The target is the DNA/RNA-binding protein Alba from Nitrososphaerota.

Target sequence: MTSENSNKSNITEERNIIFIGTKPIMSYVSATLTQLSTRPSITIKARGKRITQAVDVSQMIVKRMDTVGYVISDVRISSDSLTSQDGKQRNVSNMEIDITKE

Starting nanobody, numbered sequentially along its chain: QVQLQESGGGLVQPGGSLRLSCAASGSSFIIIVAGWYRQDPGKGRELVALINSGGNILYAGSVKGRFTISRDNAKNTVYLEMSSLKPEDTAVYYCNAIIQLSGGDIEEFWGQGTQVTVSS

The predicted pose of the binder on its target:
């Protein structure tokens, strides 16, 4: 069965997503630079304490690429209620940062 | 540790060509992303070109079609072939690399810069 949702896939495929995890910060910077070599935009996503690192990555990208026309075009924040491995309910902050070529 | 050394700069007439080289030396390392930046007096450094380990390339709009970046992984060297040079290309050109070191750390390195002057 082949998928028929090419329009929805096209919108999703036009936005590369980098999830900030436990790798060194320059890993995310290099990945972002690599994706922007082939894409007009990228979204950096992070949860909880990784949000600071997402902001750091986004700033390192924009500052070096601002003369090429890349800017932060949107920032979205939200909160989820999740059950931790210890069984407690916890609120977890989310952040998405869009970097787009104007 | 790791050092980047640019070479190939100089004085050239408008319409001329130059080839810049950036040699990385030091202990065992892997170049993840490399590139060239340039700086006019009184301005910040602007991106000229980037190349990653997979061969994907990004050019600043002002140099696209005139400059070509490449890398030779065996020599740990990154090149910038510059053609159809214009006076506005006059700048100090800096090599930059994001490098994975033998201990697994990923760090950014800059060269000392090489002057390119395009003048009649």
């Amino acid at each position: 069965m082949t998928s028929e949702n090419s329009n929805k896939s096209n919108i999703t495929e036009e936005r590369n997503i980098i999830f900030i995890g436990t790798k060194p910060i320059m890993s995310y910077v290099s990945a972002t630079l690599t994706q922007l070599s082939t894409r007009p935009s990228i979204t950096i996503k992070a949860r909880g304490k990784r949000i600071t690192q997402a902001v750091d990555v986004s700033q390192m990208i924009v500052k070096r690429m601002d003369t090429v026309g890349y800017v932060i075009s949107d920032v979205r924040i939200s909160s989820d209620s999740l059950t931790s491995q210890d069984g407690k309910q916890r609120n977890v902050s989310n952040m998405e940062i869009d970097i787009t070529k104007e | 540790q790791v050092q980047l050394q640019e070479s190939g700069g100089g004085l050239v007439q408008p319409g001329g060509s130059l080839r810049l080289s950036c040699a990385a030396s030091g202990s065992s390392f892997i170049i993840i992303v490399a590139g060239w930046y340039r700086q006019d007096p009184g301005k910040g450094r602007e991106l000229v070109a980037l190349i990653n380990s997979g061969g994907n390339i990004l050019y600043a709009g002002s140099v696209k079609g005139r400059f070509t970046i490449s890398r030779d992984n065996a020599k740990n060297t990154v090149y910038l072939e510059m053609s159809s040079l214009k006076p506005e290309d006059t700048a100090v050109y800096y090599c930059n690399a994001i490098i994975q070191l033998s201990g697994g750390d990923i760090e950014e390195f800059w060269g000392q810069g090489t002057q390119v002057t395009v003048s009649s």

All structures and outcomes here are computed, and none has been checked by experiment.

Trial 1. What happens on changing the binder's glutamate 108 to aspartate, in CDR3?

Prediction: Computed binding goes up sharply, and this becomes the current lead. Both residues lie against target Met26 and form a salt bridge with target Arg64. The shorter aspartate may hold that charge pair with less flexibility, though the unchanged contacts do not explain so large a gain.

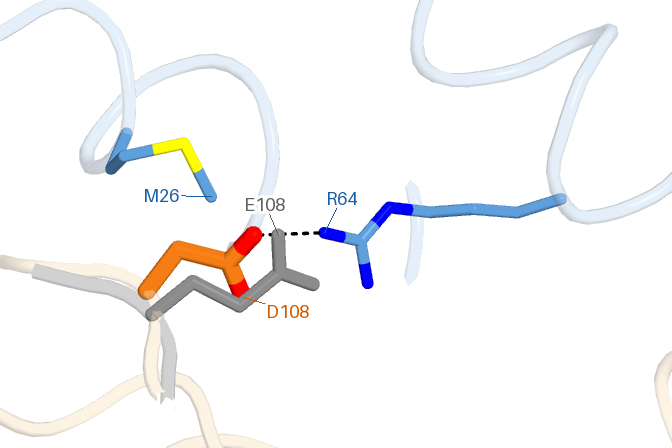
Glutamate 108 to aspartate beside target Met26 and Arg64, with the old side chain gray, the new one orange and target residues blue. Throughout, dashed lines are the polar contacts of just the one model drawn; some don't hold up in repeat predictions, and the text doesn't count them.

Trial 2. How does the design respond to asparagine 56 to alanine, in CDR2?

Prediction: Computed binding goes down, so Asn56 stays. Asparagine rests against target Thr38, which alanine's methyl group hardly reaches. That lost contact probably accounts for the drop.

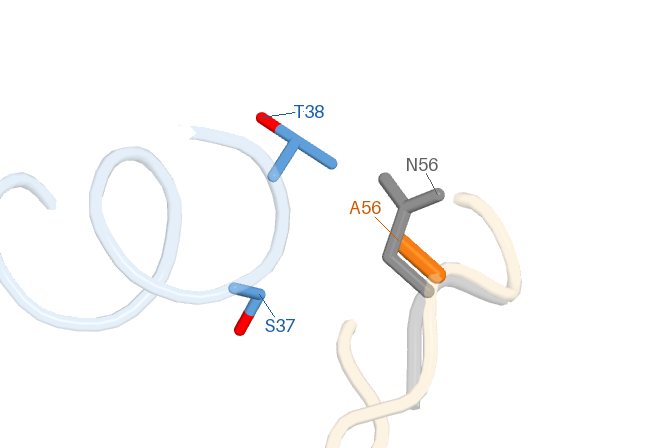
Asparagine 56 to alanine near target Ser37 and Thr38.

Trial 3. What follows from isoleucine 98 to phenylalanine with isoleucine 106 to leucine, both in CDR3?

Prediction: Computed binding goes down steeply, and both isoleucines remain. They share target Met26, with Ile98 also meeting Ser30 and Ile106 meeting Ser27. The variant cannot be placed reliably on the target. These substitutions keep the hydrophobic character, so shape may be the problem.

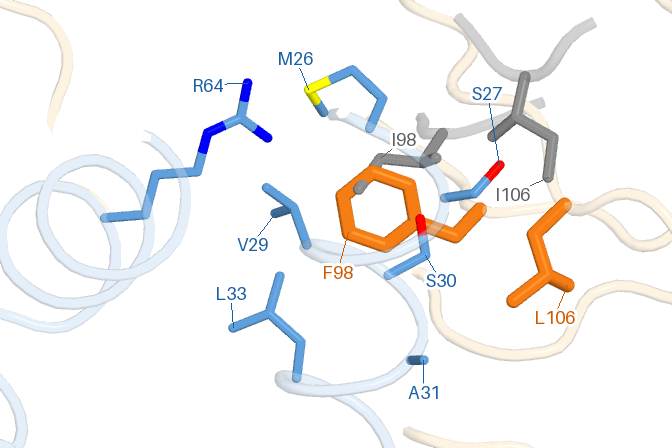
Isoleucine 98 to phenylalanine and isoleucine 106 to leucine near target Met26, Ser27 and Ser30.

Trial 4. What about leucine 50 to glutamate in CDR2, with asparagine 96 to lysine in CDR3?

Prediction: The pair sends computed binding far down and is discarded. In the current lead, Leu50 grazes target Leu33 and Met65, and Asn96 hydrogen bonds to target Arg64. The variant's position is uncertain. An acid beside nonpolar residues and a positive charge beside arginine could each be costly.

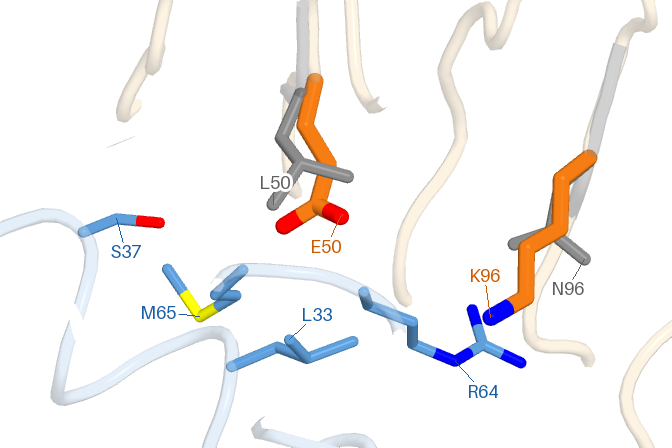
Leucine 50 to glutamate and asparagine 96 to lysine, overlaid near target Leu33, Arg64 and Met65.

Trial 5. What comes of asparagine 96 to glutamine with glutamate 107 to phenylalanine, both in CDR3?

Prediction: Computed binding goes down heavily, and neither is kept. No dependable complex emerges. Glutamine retains the amide that bonds to target Arg64 but may carry it too far out. Binder Glu107 only brushes target Met26, yet losing its charge could also matter.

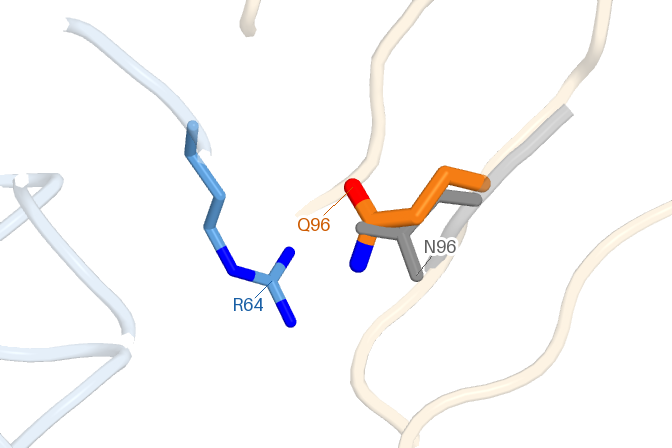
Asparagine 96 to glutamine beside target Arg64.

Trial 6. How does valine 33 to leucine in CDR1 fare alongside asparagine 52 to aspartate in CDR2?

Prediction: Computed binding goes down a long way, leaving the current lead unchanged. Binder Val33 sits against target Ser30 and Leu33, and Asn52 against target Thr34. The variant has no clear placement. Extra bulk or an unpartnered charge against this helix might be responsible.

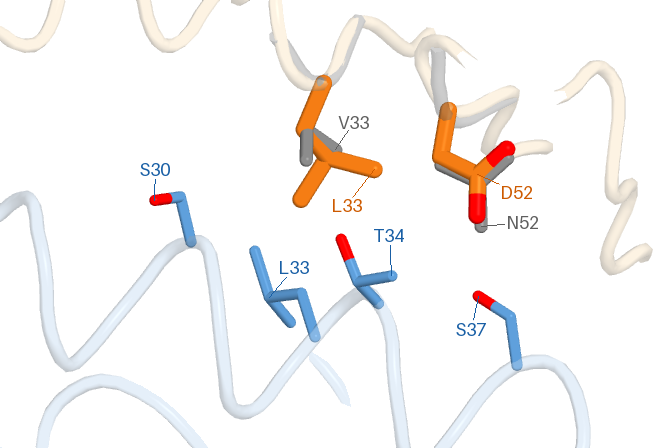
Valine 33 to leucine and asparagine 52 to aspartate, overlaid near target Ser30, Leu33 and Thr34.

Trial 7. What is the effect of aspartate 108 to arginine?

Prediction: Computed binding goes down sharply, so Asp108 stays. The aspartate touches target Met26 and pairs with Arg64, whereas the arginine variant finds no reliable fit. Replacing the salt bridge with two facing positive charges is the likely cause.

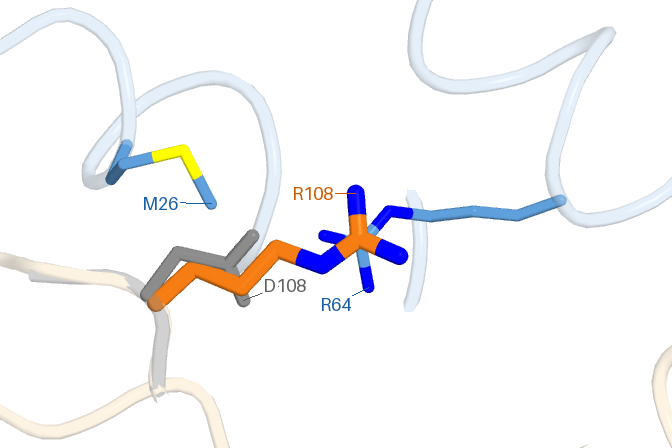
Aspartate 108 to arginine, overlaid beside target Met26 and Arg64.

Trial 8. What happens with leucine 58 to phenylalanine in CDR2, plus isoleucine 98 to valine?

Prediction: A large fall in computed binding rules out the pair. Leu58 leans on target Ser37, and Ile98 spans target Met26 and Ser30, while the variant's arrangement is unresolved. The ring may crowd one site, or valine may underfill the other.

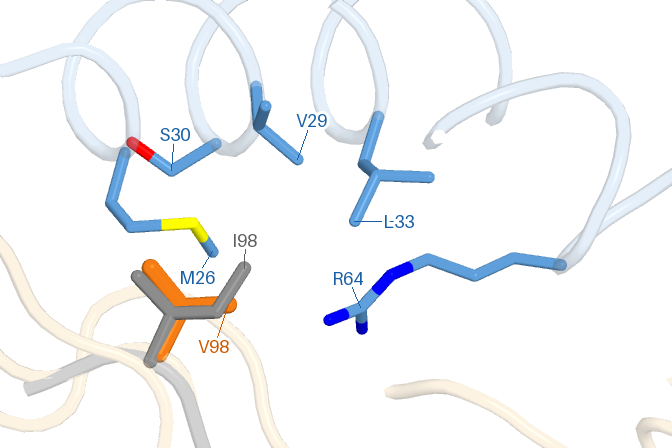
Isoleucine 98 to valine, overlaid near target Met26 and Ser30.

Trial 9. What does asparagine 56 to arginine do together with leucine 58 to glutamate?

Prediction: Computed binding goes down steeply, and both are dropped. The original residues cover target Thr38 and Ser37, respectively, but the variant cannot be positioned with confidence. Long, charged side chains may be poor partners for these small, neutral helix residues.

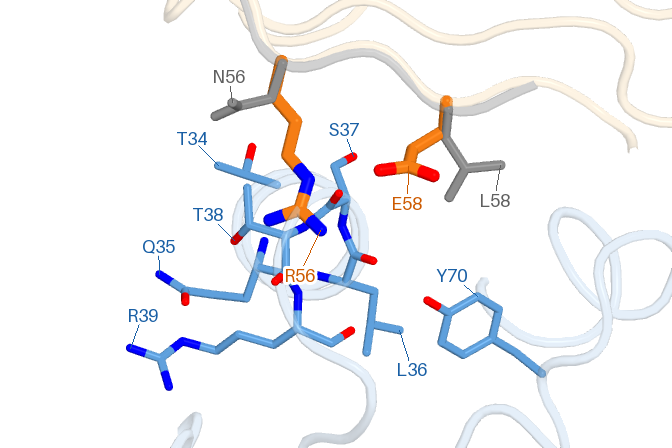
Asparagine 56 to arginine and leucine 58 to glutamate, overlaid near target Ser37 and Thr38.

Trial 10. How about isoleucine 32 to phenylalanine in CDR1, with leucine 58 to isoleucine?

Prediction: Computed binding goes down, and the current lead stands. Binder position 32 trades a faint touch on target Ser30 for contact with Met26, while position 58 adds target Leu36 and Met65 to Ser37. Binder Tyr37 and Asn52 gain hydrogen bonds to the target backbone. However, binder Val33 leaves target Ser30, Asn56 leaves Thr38, and Asn96 loses its bond to Arg64. These losses appear to outweigh the gains.

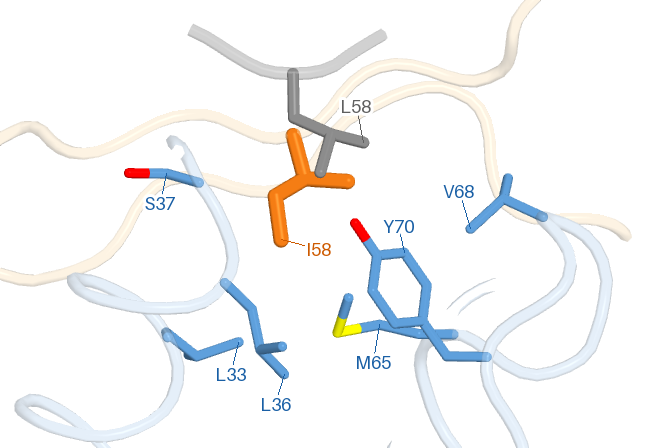
Leucine 58 to isoleucine near target Leu36, Ser37 and Met65.

Trial 11. What results from asparagine 96 to histidine on its own?

Prediction: Computed binding goes down greatly, so Asn96 remains. The variant has no trustworthy placement. Histidine can form hydrogen bonds, but its bulkier ring probably cannot reproduce the geometry of asparagine's bond to target Arg64.

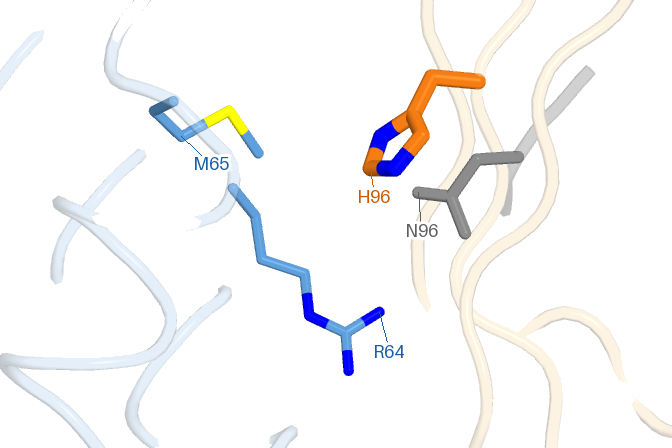
Asparagine 96 to histidine beside target Arg64 and Met65.

Trial 12. What follows from isoleucine 32 to leucine with asparagine 52 to serine?

Prediction: Computed binding goes up, and both enter the current lead. Leu32 settles against target Ser30, which isoleucine only skimmed, and the smaller Ser52 preserves the contact with target Thr34. A closer fit along the helix is plausible, though neither substitution can be credited alone.

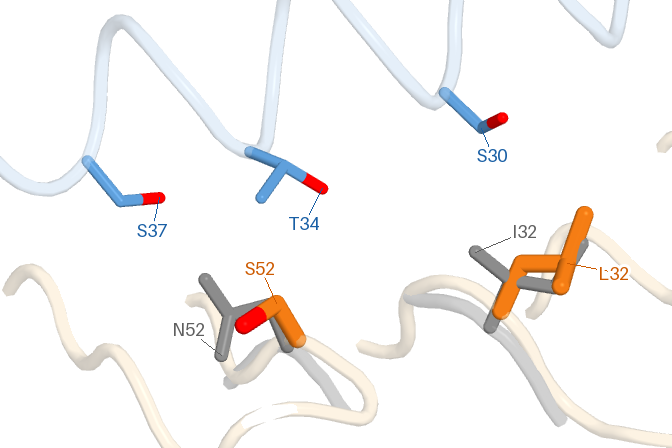
Isoleucine 32 to leucine and asparagine 52 to serine near target Ser30 and Thr34.

Trial 13. What happens on combining isoleucine 98 to threonine and isoleucine 106 to threonine?

Prediction: Computed binding goes down sharply, and the pair is set aside. The isoleucines cover target Met26, Ser27 and Ser30, but the variant's location is uncertain. Threonine is similarly branched, yet smaller and polar, so it likely offers the methionine too little hydrophobic surface.

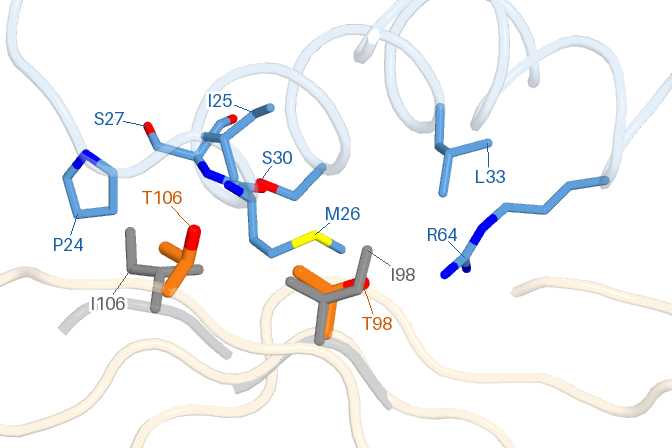
Isoleucine 98 to threonine and isoleucine 106 to threonine, overlaid near target Met26, Ser27 and Ser30.

Trial 14. How does the design take leucine 101 to phenylalanine with isoleucine 106 to valine, both in CDR3?

Prediction: Up goes computed binding, and the current lead gains both. Val106 keeps target Met26 and Ser27 and adds Pro24, perhaps because a smaller side chain lets the loop approach more closely. Neither residue at binder position 101 contacts the target steadily, but an indirect contribution remains possible.

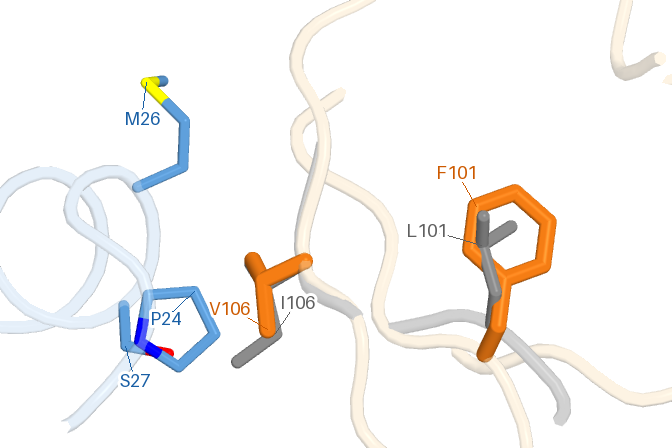
Leucine 101 to phenylalanine and isoleucine 106 to valine, with target Pro24, Met26 and Ser27.

Trial 15. What about leucine 58 to lysine with isoleucine 98 to phenylalanine?

Prediction: Computed binding goes down heavily, and neither is adopted. Leu58 now touches target Val68 as well as Ser37, and Ile98 still meets target Met26 and Ser30. The variant yields no convincing complex, possibly because of charge near the valine or a ring crowding the helix.

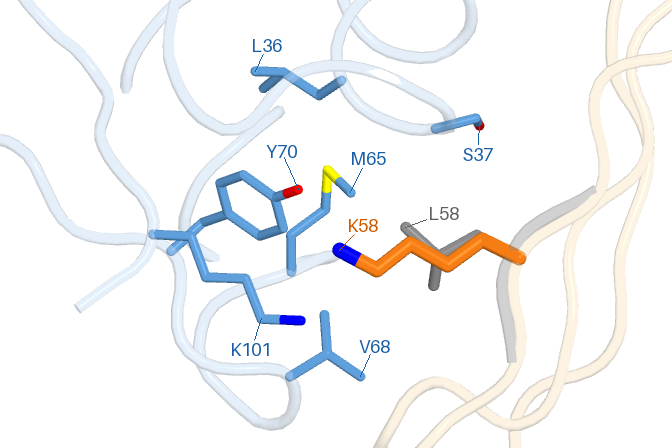
Leucine 58 to lysine, overlaid near target Ser37 and Val68.

Trial 16. What comes of leucine 50 to methionine with asparagine 96 to isoleucine?

Prediction: Computed binding goes far down, so the current lead holds. Leu50 had rested on target Leu33, and Asn96 had bonded to target Arg64. The binder now docks differently, with Met50 on target Val75 and Met95, and Ile96 on target Ile77. Isoleucine's side chain cannot hydrogen bond, which may help explain the move.

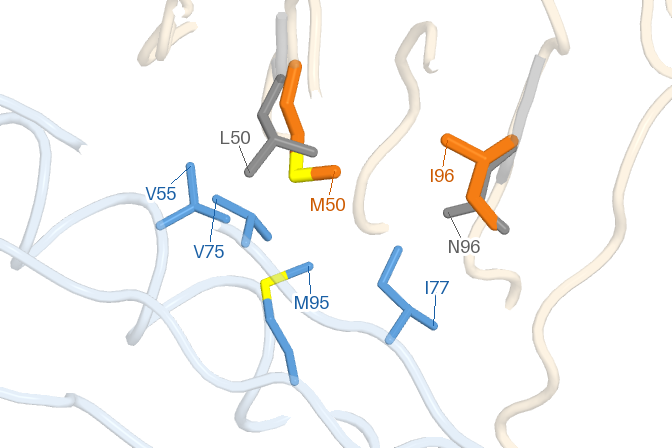
Leucine 50 to methionine and asparagine 96 to isoleucine, overlaid near target Val75, Ile77 and Met95.

Trial 17. What is the effect of valine 106 to leucine?

Prediction: Computed binding goes down, and Val106 stays. Leucine keeps target Met26 and Ser27 but misses Pro24, as isoleucine did earlier. The compact valine seems to fit this end of the helix better.

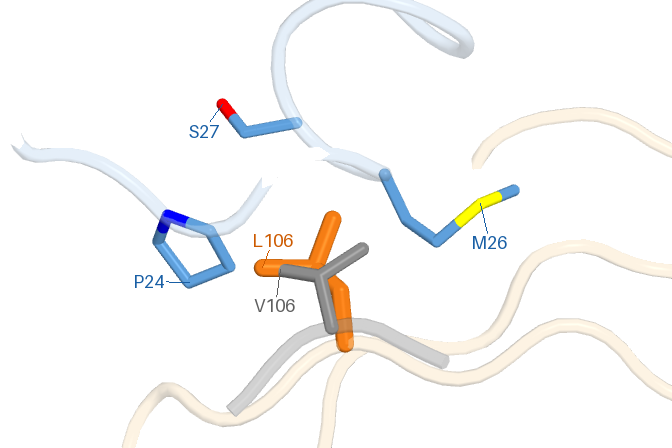
Valine 106 to leucine near target Pro24, Met26 and Ser27.

Trial 18. How does valine 33 to isoleucine fare with leucine 58 to phenylalanine?

Prediction: Computed binding goes down steeply, and both are discarded. The binder shifts, its position 33 moving from target Ser30 and Leu33 to Met26 and Val29. Phe58 adds target Leu36, Met65 and Tyr70, but binder Leu32, Glu46 and Ser52 lose target Ser30, Thr67 and Thr34, respectively. The added bulk may push the binder out of register.

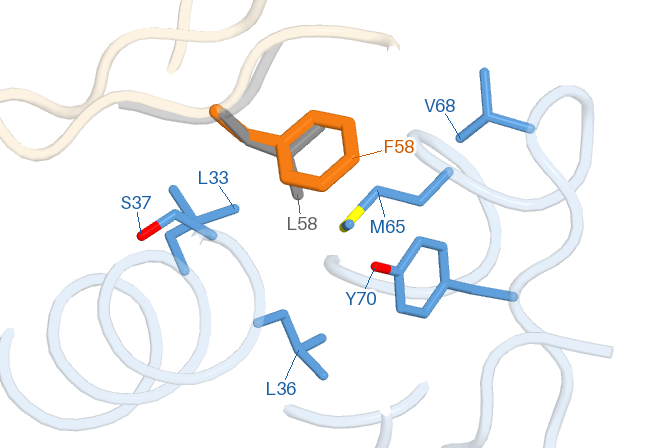
Leucine 58 to phenylalanine, overlaid near target Leu36, Met65 and Tyr70.

Trial 19. What happens with leucine 58 to proline and glutamate 107 to methionine?

Prediction: Computed binding goes down by a wide margin, and neither is retained. Pro58 exchanges target Ser37 and Val68 for Met65, while Met107, like glutamate, scarcely reaches target Met26. Binder Asn56 also loses target Thr38, and Val106 loses Pro24. Proline's constrained backbone may distort CDR2, though its effect is not isolated.

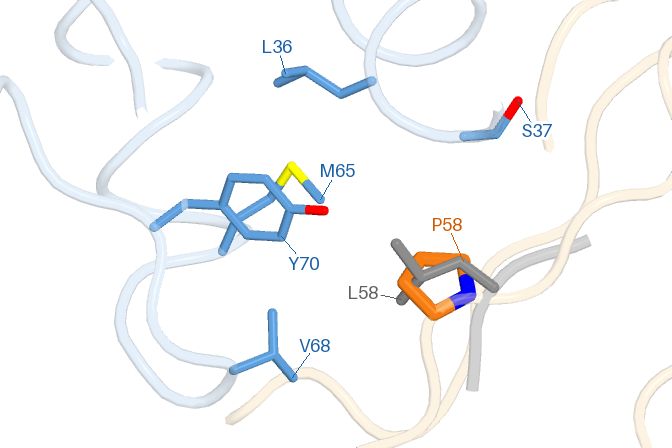
Leucine 58 to proline near target Ser37, Met65 and Val68.

The best design comes from trial 14 and carries Leu32, Ser52, Phe101, Val106 and Asp108. Its computed binding is far above that of the start, and its interface is modelled with confidence.

Final sequence: QVQLQESGGGLVQPGGSLRLSCAASGSSFIILVAGWYRQDPGKGRELVALISSGGNILYAGSVKGRFTISRDNAKNTVYLEMSSLKPEDTAVYYCNAIIQFSGGDVEDFWGQGTQVTVSS

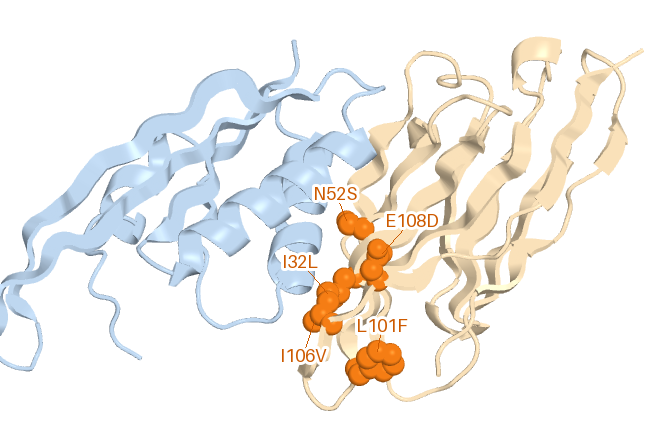
The final complex, with the target pale blue, the binder pale orange and side chains that differ from the start as orange spheres.

For this target, the predictions favor a short acid at binder position 108 and asparagine at 96, both engaging target Arg64. They favor aliphatic side chains along the target helix: binder Val106 and Ile98 around Met26, and binder Leu32, Val33 and Leu50 over Ser30 and Leu33. Farther along, neutral, polar Ser52 and Asn56 meet target Thr34 and Thr38, and Leu58 spans target Ser37 and Val68. Framework residues Tyr37, Glu46 and Leu47 complete the interface at target Arg64, Thr67 and Val68.

The predictions disfavor positive charge facing target Arg64, a larger residue at binder position 96, alanine at 56 and leucine at 106. Extra bulk at 33, new charges in CDR2 and replacements at 58 or 98 also look risky, though these were tested only in pairs. Added contacts appear most useful when the existing ones survive.